Interviewer: The target is Hypoxic response protein 1 from Endozoicomonas.

Target sequence: MKLLVKDCVNTQIEPLNTHMMLTEAVEKLLDSGLTGLPVIDDQSQLKGFLSEQDCLQQLLKDSYHCDDLTLVSDLMHKEPLAVDINDSIIELAQTMTGNKPKVYPVLEDGVLIGIVTRRDIMTALNSELQNCQKVV

Starting minibinder sequence: GLEEKLKFQIEKMKILLEKLAKHAMDWFKENVKDLDPNSEKDRKEFERILRIFVKNFKKYAGKIVEHFTKKMEKLIEEALQ

Computed backbone of the complex, before any changes:
Amino acid sequence: MKLLVKDCVNTQIEPLNTHMMLTEAVEKLLDSGLTGLPVIDDQSQLKGFLSEQDCLQQLLKDSYHCDDLTLVSDLMHKEPLAVDINDSIIELAQTMTGNKPKVYPVLEDGVLIGIVTRRDIMTALNSELQNCQKVV
Amino acid sequence: GLEEKLKFQIEKMKILLEKLAKHAMDWFKENVKDLDPNSEKDRKEFERILRIFVKNFKKYAGKIVEHFTKKMEKLIEEALQ
Repeated sequence: MKLLVKDCVNTQIEPLNTHMMLTEAVEKLLDSGLTGLPVIDDQSQLKGFLSEQDCLQQLLKDSYHCDDLTLVSDLMHKEPLAVDINDSIIELAQTMTGNKPKVYPVLEDGVLIGIVTRRDIMTALNSELQNCQKVV
Repeated sequence: GLEEKLKFQIEKMKILLEKLAKHAMDWFKENVKDLDPNSEKDRKEFERILRIFVKNFKKYAGKIVEHFTKKMEKLIEEALQ
């Protein structure tokens, strides 16, 4: 049986924009409950990823200098690891080791539609295992 | 004093607006660079991209202005106490 990213994608996220001030982005990230969010441009093209850790490090730095001059585009990771809605969950899970991201942007035909997390993948695989065990 | 604090906030606002303007212009140039001015289809696409640019520049520039205006209002209120 084959599980696809589209089977567990979370489409209910609000991405960040390259033009946002850091303080606005932090508020959205905190409200999301996620450890990071994708960053899009004004045509919804995926341009980066901003993590909770990166935000915390920059906020600490800005607090020492009372600095509020940071835009998301200044701080974001510009080459985010992303997956397609038709990618295999099993194959993705096999690559999620060690230092790999816990949150992946999900693309459909190159357009950001949501995210998938390590927790989402764990939930899907666990449910599949439990269903398989019931049949036996 | 107050004047010095207000000038500092205005200078920070200018810097951030300049960063926004650079990023927005770079986005605009990238999205129009391959359009053919002799093509009616591409002239319509240019107009669409221009409208997006203007709309979003106004939105985010407005948020920057609002941010620093609120800081300056707070400084003025504190100085009047």

Designer: All structures and binding outcomes here are computational predictions, with no laboratory measurement behind them.

Interviewer: What does p.Leu16Ile + p.Tyr60Thr do to the binder?

Designer: It is predicted to weaken binding greatly. Leu16, in the binder's first helix, rests against target Met21, Leu69 and Leu71, while Tyr60, in the second, covers target Asn17, His19 and Met20. The variant has no reliable placement, so its contacts are unknown.

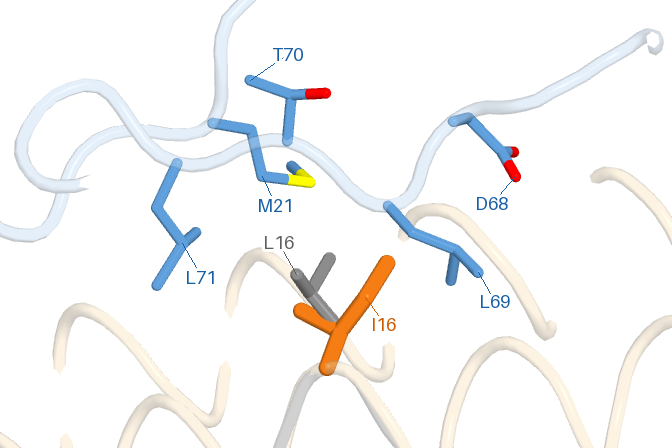
The p.Leu16Ile variant overlaid on the earlier pose near target Met21, Leu69 and Leu71, with the old side chain gray, the new orange and target residues blue. These views use one predicted model apiece and draw its polar contacts as dashes; only those that persist from model to model count as bonds in the text.

Interviewer: And p.Tyr60His alone?

Designer: That is far inferior by the score, again without a trustworthy pose. The smaller ring may cover target Asn17, His19 and Met20 less well.

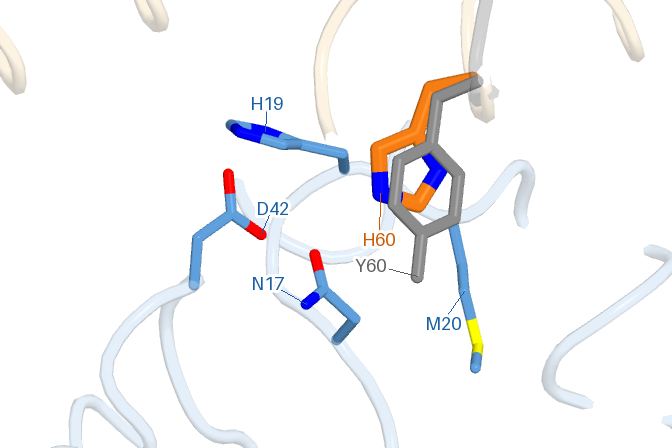
The p.Tyr60His variant overlaid on the earlier pose, near target Asn17, His19, Met20 and Asp42.

Interviewer: How about p.Leu16Ile + p.Asn56Gln?

Designer: It is much less likely to bind, by the model. Isoleucine branches closer to the backbone than leucine, and glutamine lengthens a side chain lying against target Asp42. Either could disturb the fit, but no dependable complex emerges to show which.

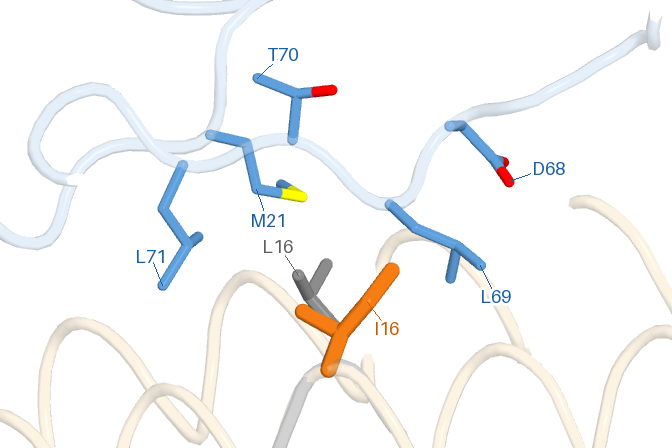
The p.Leu16Ile variant on the earlier pose, beside target Met21, Leu69 and Leu71.

Interviewer: What about p.Asn31Ser + p.Tyr60Asn?

Designer: The pair is predicted to destabilize the complex severely, leaving its arrangement uncertain. Serine may be too short for binder Asn31's hydrogen bond to target Gln43, and asparagine lacks tyrosine's broad ring.

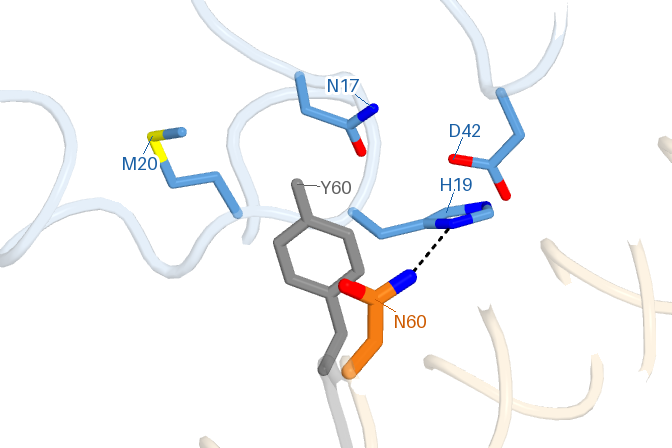
The p.Tyr60Asn change with target Asn17, His19, Met20 and Asp42.

Interviewer: And p.Leu16Glu + p.Leu20Met?

Designer: Binding is predicted to be badly impaired. Glutamate brings charge to a hydrophobic patch, and methionine replaces the leucine touching target His19. No credible pose results, so the starting design remains the incumbent.

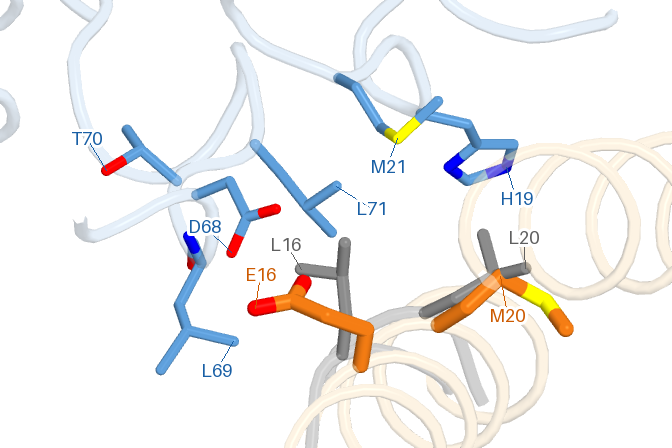
The p.Leu16Glu + p.Leu20Met variant overlaid on the earlier pose, near target His19, Met21, Leu69 and Leu71.

Interviewer: What happens with p.Trp27Glu + p.Tyr60His?

Designer: This step is predicted to strengthen binding and becomes the incumbent. Binder Trp27 lies along target Asp41, Asp42 and Gln43, hydrogen-bonding to Asp41. Its replacement, Glu27, hydrogen-bonds to target His19 and the Asp42 backbone, despite the like charges nearby. Binder His60 touches target His19 and hydrogen-bonds to Asp42. Since p.Tyr60His alone fares poorly, Glu27 appears to compensate, perhaps through this shared polar network.

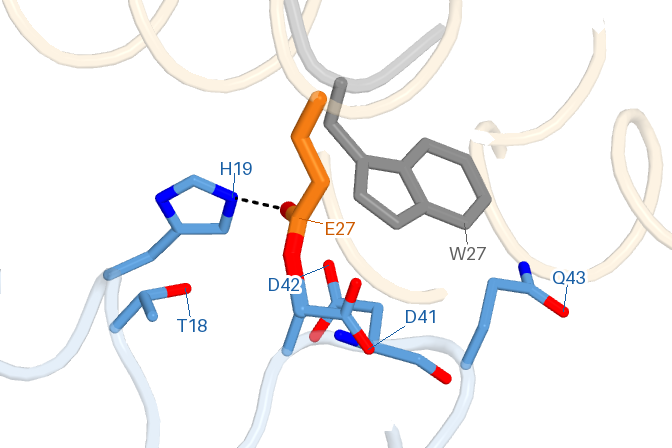
The p.Trp27Glu change among target Thr18, His19, Asp41, Asp42 and Gln43.

Interviewer: From there, what does p.Phe68Asn + p.Lys71Phe do?

Designer: It is inferior by the score. In the incumbent's second helix, Phe68 leans on target Asp68 and Lys71 forms a salt bridge with it. Neither replacement keeps a stable contact, which probably loosens this end of the interface.

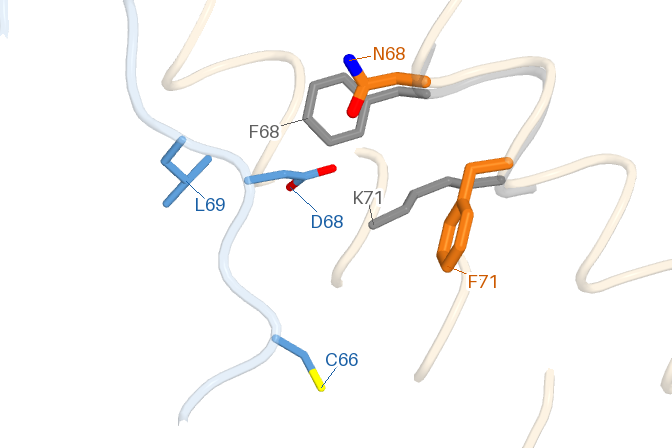
The p.Phe68Asn + p.Lys71Phe changes near target Cys66, Asp68 and Leu69.

Interviewer: And p.Leu16Glu + p.Ile52Val?

Designer: The model makes binding far less likely and cannot place the binder with confidence. Valine trims a side chain touching target Asp42 and Gln43. Burying glutamate among hydrophobic residues looks the costlier change, though this pair cannot establish that.

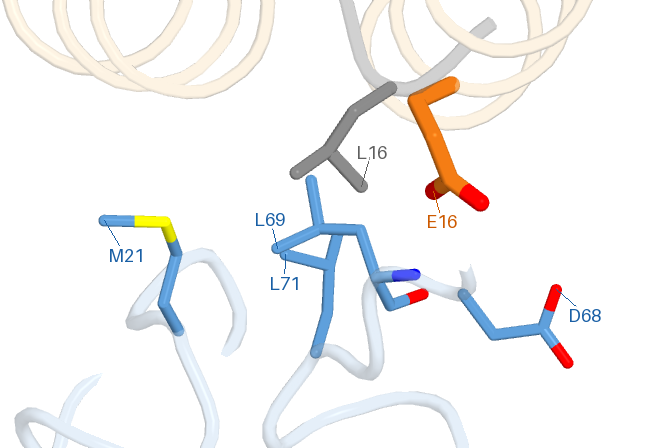
The p.Leu16Glu change beside target Met21, Leu69 and Leu71.

Interviewer: What of p.Lys12Arg + p.His60Asn?

Designer: Together they are predicted to weaken binding. In the binder's first helix, Arg12 keeps lysine's salt bridge to target Asp68 and adds one to Asp67. Binder Asn60, however, only grazes target Asn17 and His19 and loses histidine's hydrogen bond to Asp42. That loss may outweigh the gain.

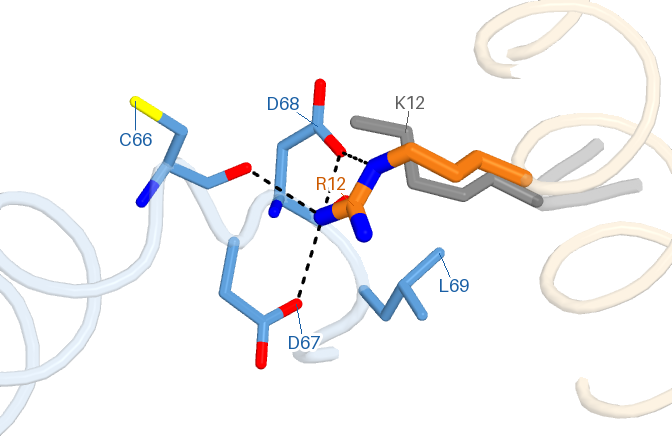
The p.Lys12Arg change with target Cys66, Asp67, Asp68 and Leu69.

Interviewer: How does p.Leu16Phe fare?

Designer: It is predicted to impair binding. Phenylalanine retains leucine's contacts with target Met21, Leu69 and Leu71 and also reaches Thr70. The contacts don't explain the decline, though the rigid ring may fit less snugly.

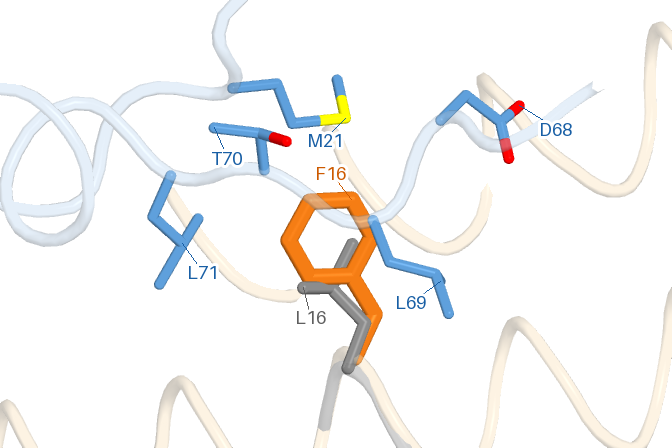
The p.Leu16Phe change against target Met21, Leu69, Thr70 and Leu71.

Interviewer: And p.Ile52Val + p.Glu73Met?

Designer: Predicted binding is essentially unchanged, so the incumbent stays. Binder Val52 touches target Asp42 and Gln43 as isoleucine does, and binder position 73 makes no lasting contact either way. Valine's apparent tolerance points to p.Leu16Glu as the problem in its earlier pairing.

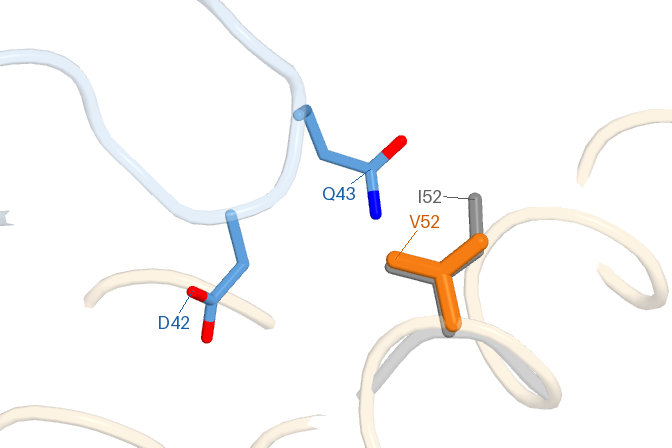
The p.Ile52Val change beside target Asp42 and Gln43.

Interviewer: What about p.Ile52Ser?

Designer: Serine is predicted to stabilize the complex, and it is carried forward. It trades isoleucine's nonpolar contact with target Asp42 and Gln43 for a hydrogen bond to Gln43, and binder Glu27 gains a bond to target Thr18. A small hydroxyl seems to suit this polar loop better than a hydrocarbon.

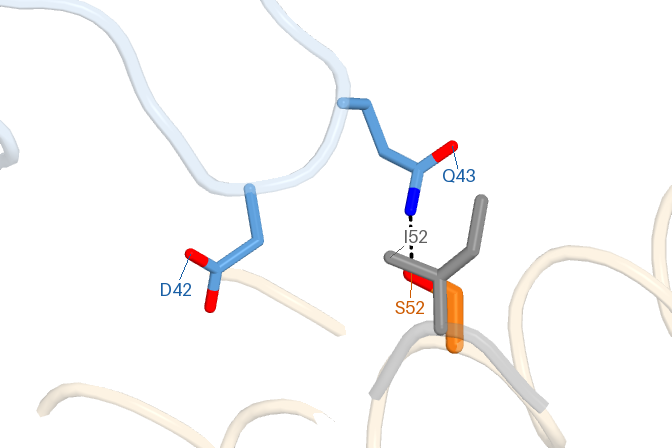
The p.Ile52Ser change with target Asp42 and Gln43.

Interviewer: Next, p.Asn31Leu + p.Phe68Tyr?

Designer: That is much less likely to bind, by the model. Binder Tyr68 adds hydrogen bonds to target Asp68, but binder Leu31 cannot keep the one asparagine now makes to target Asp41. Binder Glu27 also loses its bond to target Thr18 and its packing against His19 and Asp41. Disruption of that polar region is a plausible cause, although neither change is isolated.

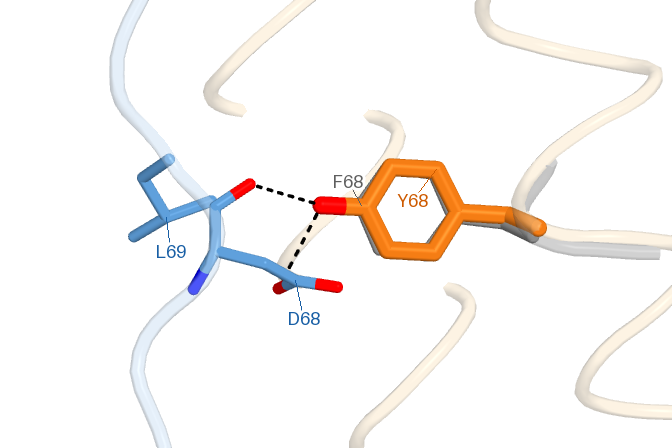
The p.Phe68Tyr change near target Asp68 and Leu69.

Interviewer: And p.Phe68Arg by itself?

Designer: Binding is predicted to weaken. Arginine turns packing against target Asp68 into a salt bridge, but binder Leu16 loses contact with target Met21, and binder Lys19 with target Leu71. Phenylalanine may help seat the helices over the hydrophobic patch.

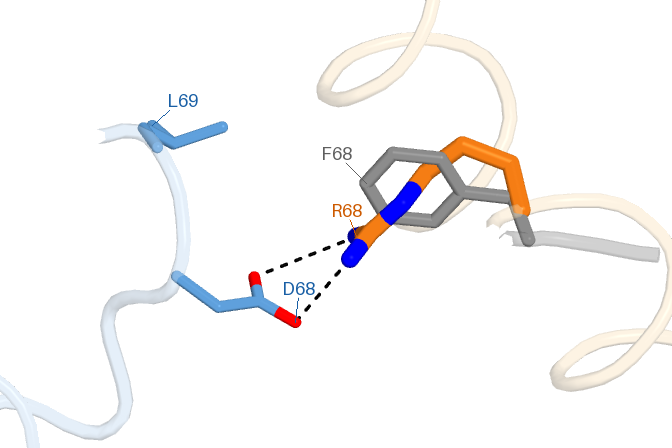
The p.Phe68Arg change beside target Asp68 and Leu69.

Interviewer: What does p.Leu20Asn give?

Designer: A design inferior by the score. Asparagine hydrogen-bonds to target His19 where leucine lies against it, while binder Ile64 loses target Met21 and binder Glu27 loses its bond to the target's Asp42 backbone. Leucine's nonpolar bulk seems worth more here than a hydrogen bond.

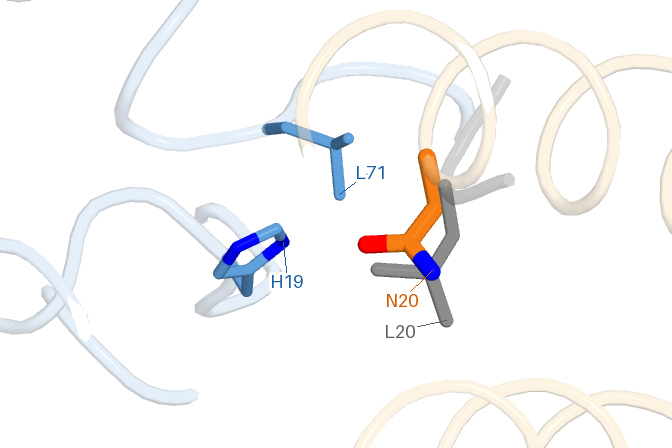
The p.Leu20Asn change with target His19 and Leu71.

Interviewer: How about p.Ala24Val + p.His67Phe?

Designer: These are predicted to destabilize the complex sharply. Binder Val24 presses on target His19, which alanine hardly reaches. Binder Phe67 keeps contact with target Met21 but cannot make histidine's hydrogen bond to Asp68. Bonds from binder Glu27 to the target's Asp42 backbone and binder Arg48 to target Gln43 also vanish, suggesting that added bulk shifts the fit.

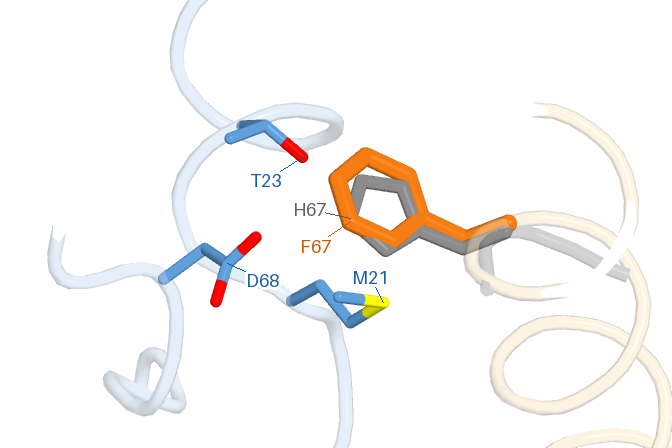
The p.His67Phe change near target Met21, Thr23 and Asp68.

Interviewer: And p.Asn31His + p.Ile49Leu?

Designer: This pair is predicted to improve binding and becomes the incumbent. Binder His31 preserves the hydrogen bond to target Asp41 and the contact with Gln43, while extending to Gln45. Binder Leu49 touches target Gln43 as isoleucine does. Histidine's wider reach may help, but the credit belongs to the pair.

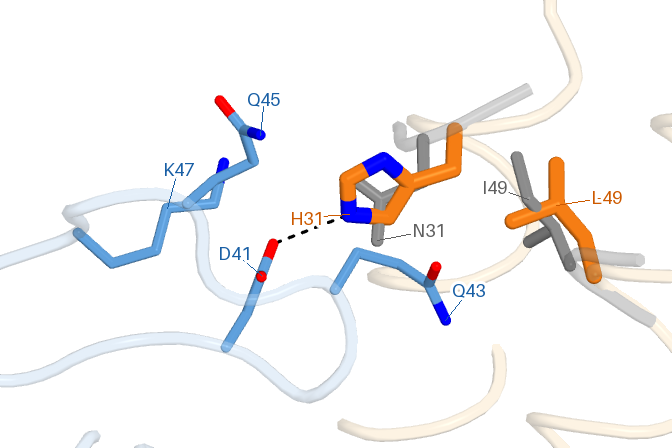
The p.Asn31His + p.Ile49Leu changes with target Asp41, Gln43, Gln45 and Lys47.

Interviewer: What about p.Leu20Val + p.Arg48Met?

Designer: Binding becomes less likely, by the model. Binder Val20 keeps target His19 and adds Leu71, but binder Met48 gives up arginine's hydrogen bond to target Gln43. Binder Lys19 and His23 also lose bonds to the target's Leu69 backbone and Ser73, respectively. Either change could be responsible.

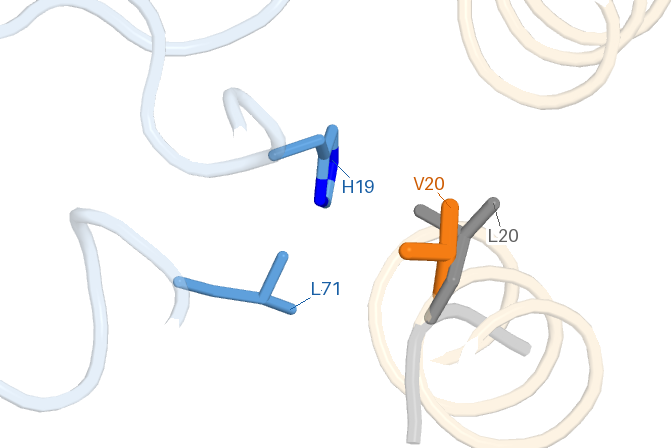
The p.Leu20Val change beside target His19 and Leu71.

Interviewer: Which design is best overall?

Designer: The one carrying p.Trp27Glu + p.Asn31His + p.Ile49Leu + p.Ile52Ser + p.Tyr60His. It is far superior to the start by the score, with a confidently predicted interface.

Final sequence: GLEEKLKFQIEKMKILLEKLAKHAMDEFKEHVKDLDPNSEKDRKEFERLLRSFVKNFKKHAGKIVEHFTKKMEKLIEEALQ

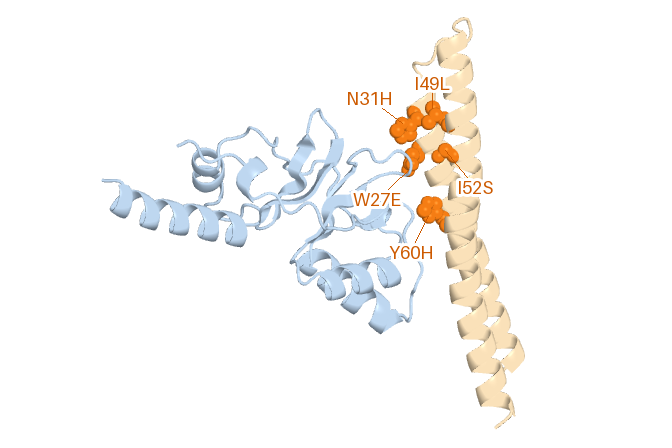
The whole final complex, with the target pale blue, the binder pale orange and side chains differing from the start as orange spheres.

Interviewer: So what does this target want from a binder?

Designer: The predictions favor a hydrophobic core flanked by polar contacts. Binder Leu16, with Ile15 and Ile64, covers target Met21, Leu69 and Leu71, and binder Leu20 rests on target His19. Target Asp68 is met by binder Lys12, His67, Phe68 and Lys71, while binder Lys19 and Lys63 pair with target Asp74 and Glu24.

Around target His19 and the Asp41 to Gln45 loop, the predictions favor hydrogen-bonding side chains on the binder: Glu27 together with His60, His31, Arg48 and a small Ser52, with Leu49 packing alongside.

They disfavor charge or a large ring at binder position 16, asparagine at 20, arginine at 68, and shrinking Tyr60 without Glu27. Combinations that remove polar partners of target Asp41, Gln43 or Asp68 also fare poorly, and a new hydrogen bond or salt bridge is not expected to help if it costs packing elsewhere.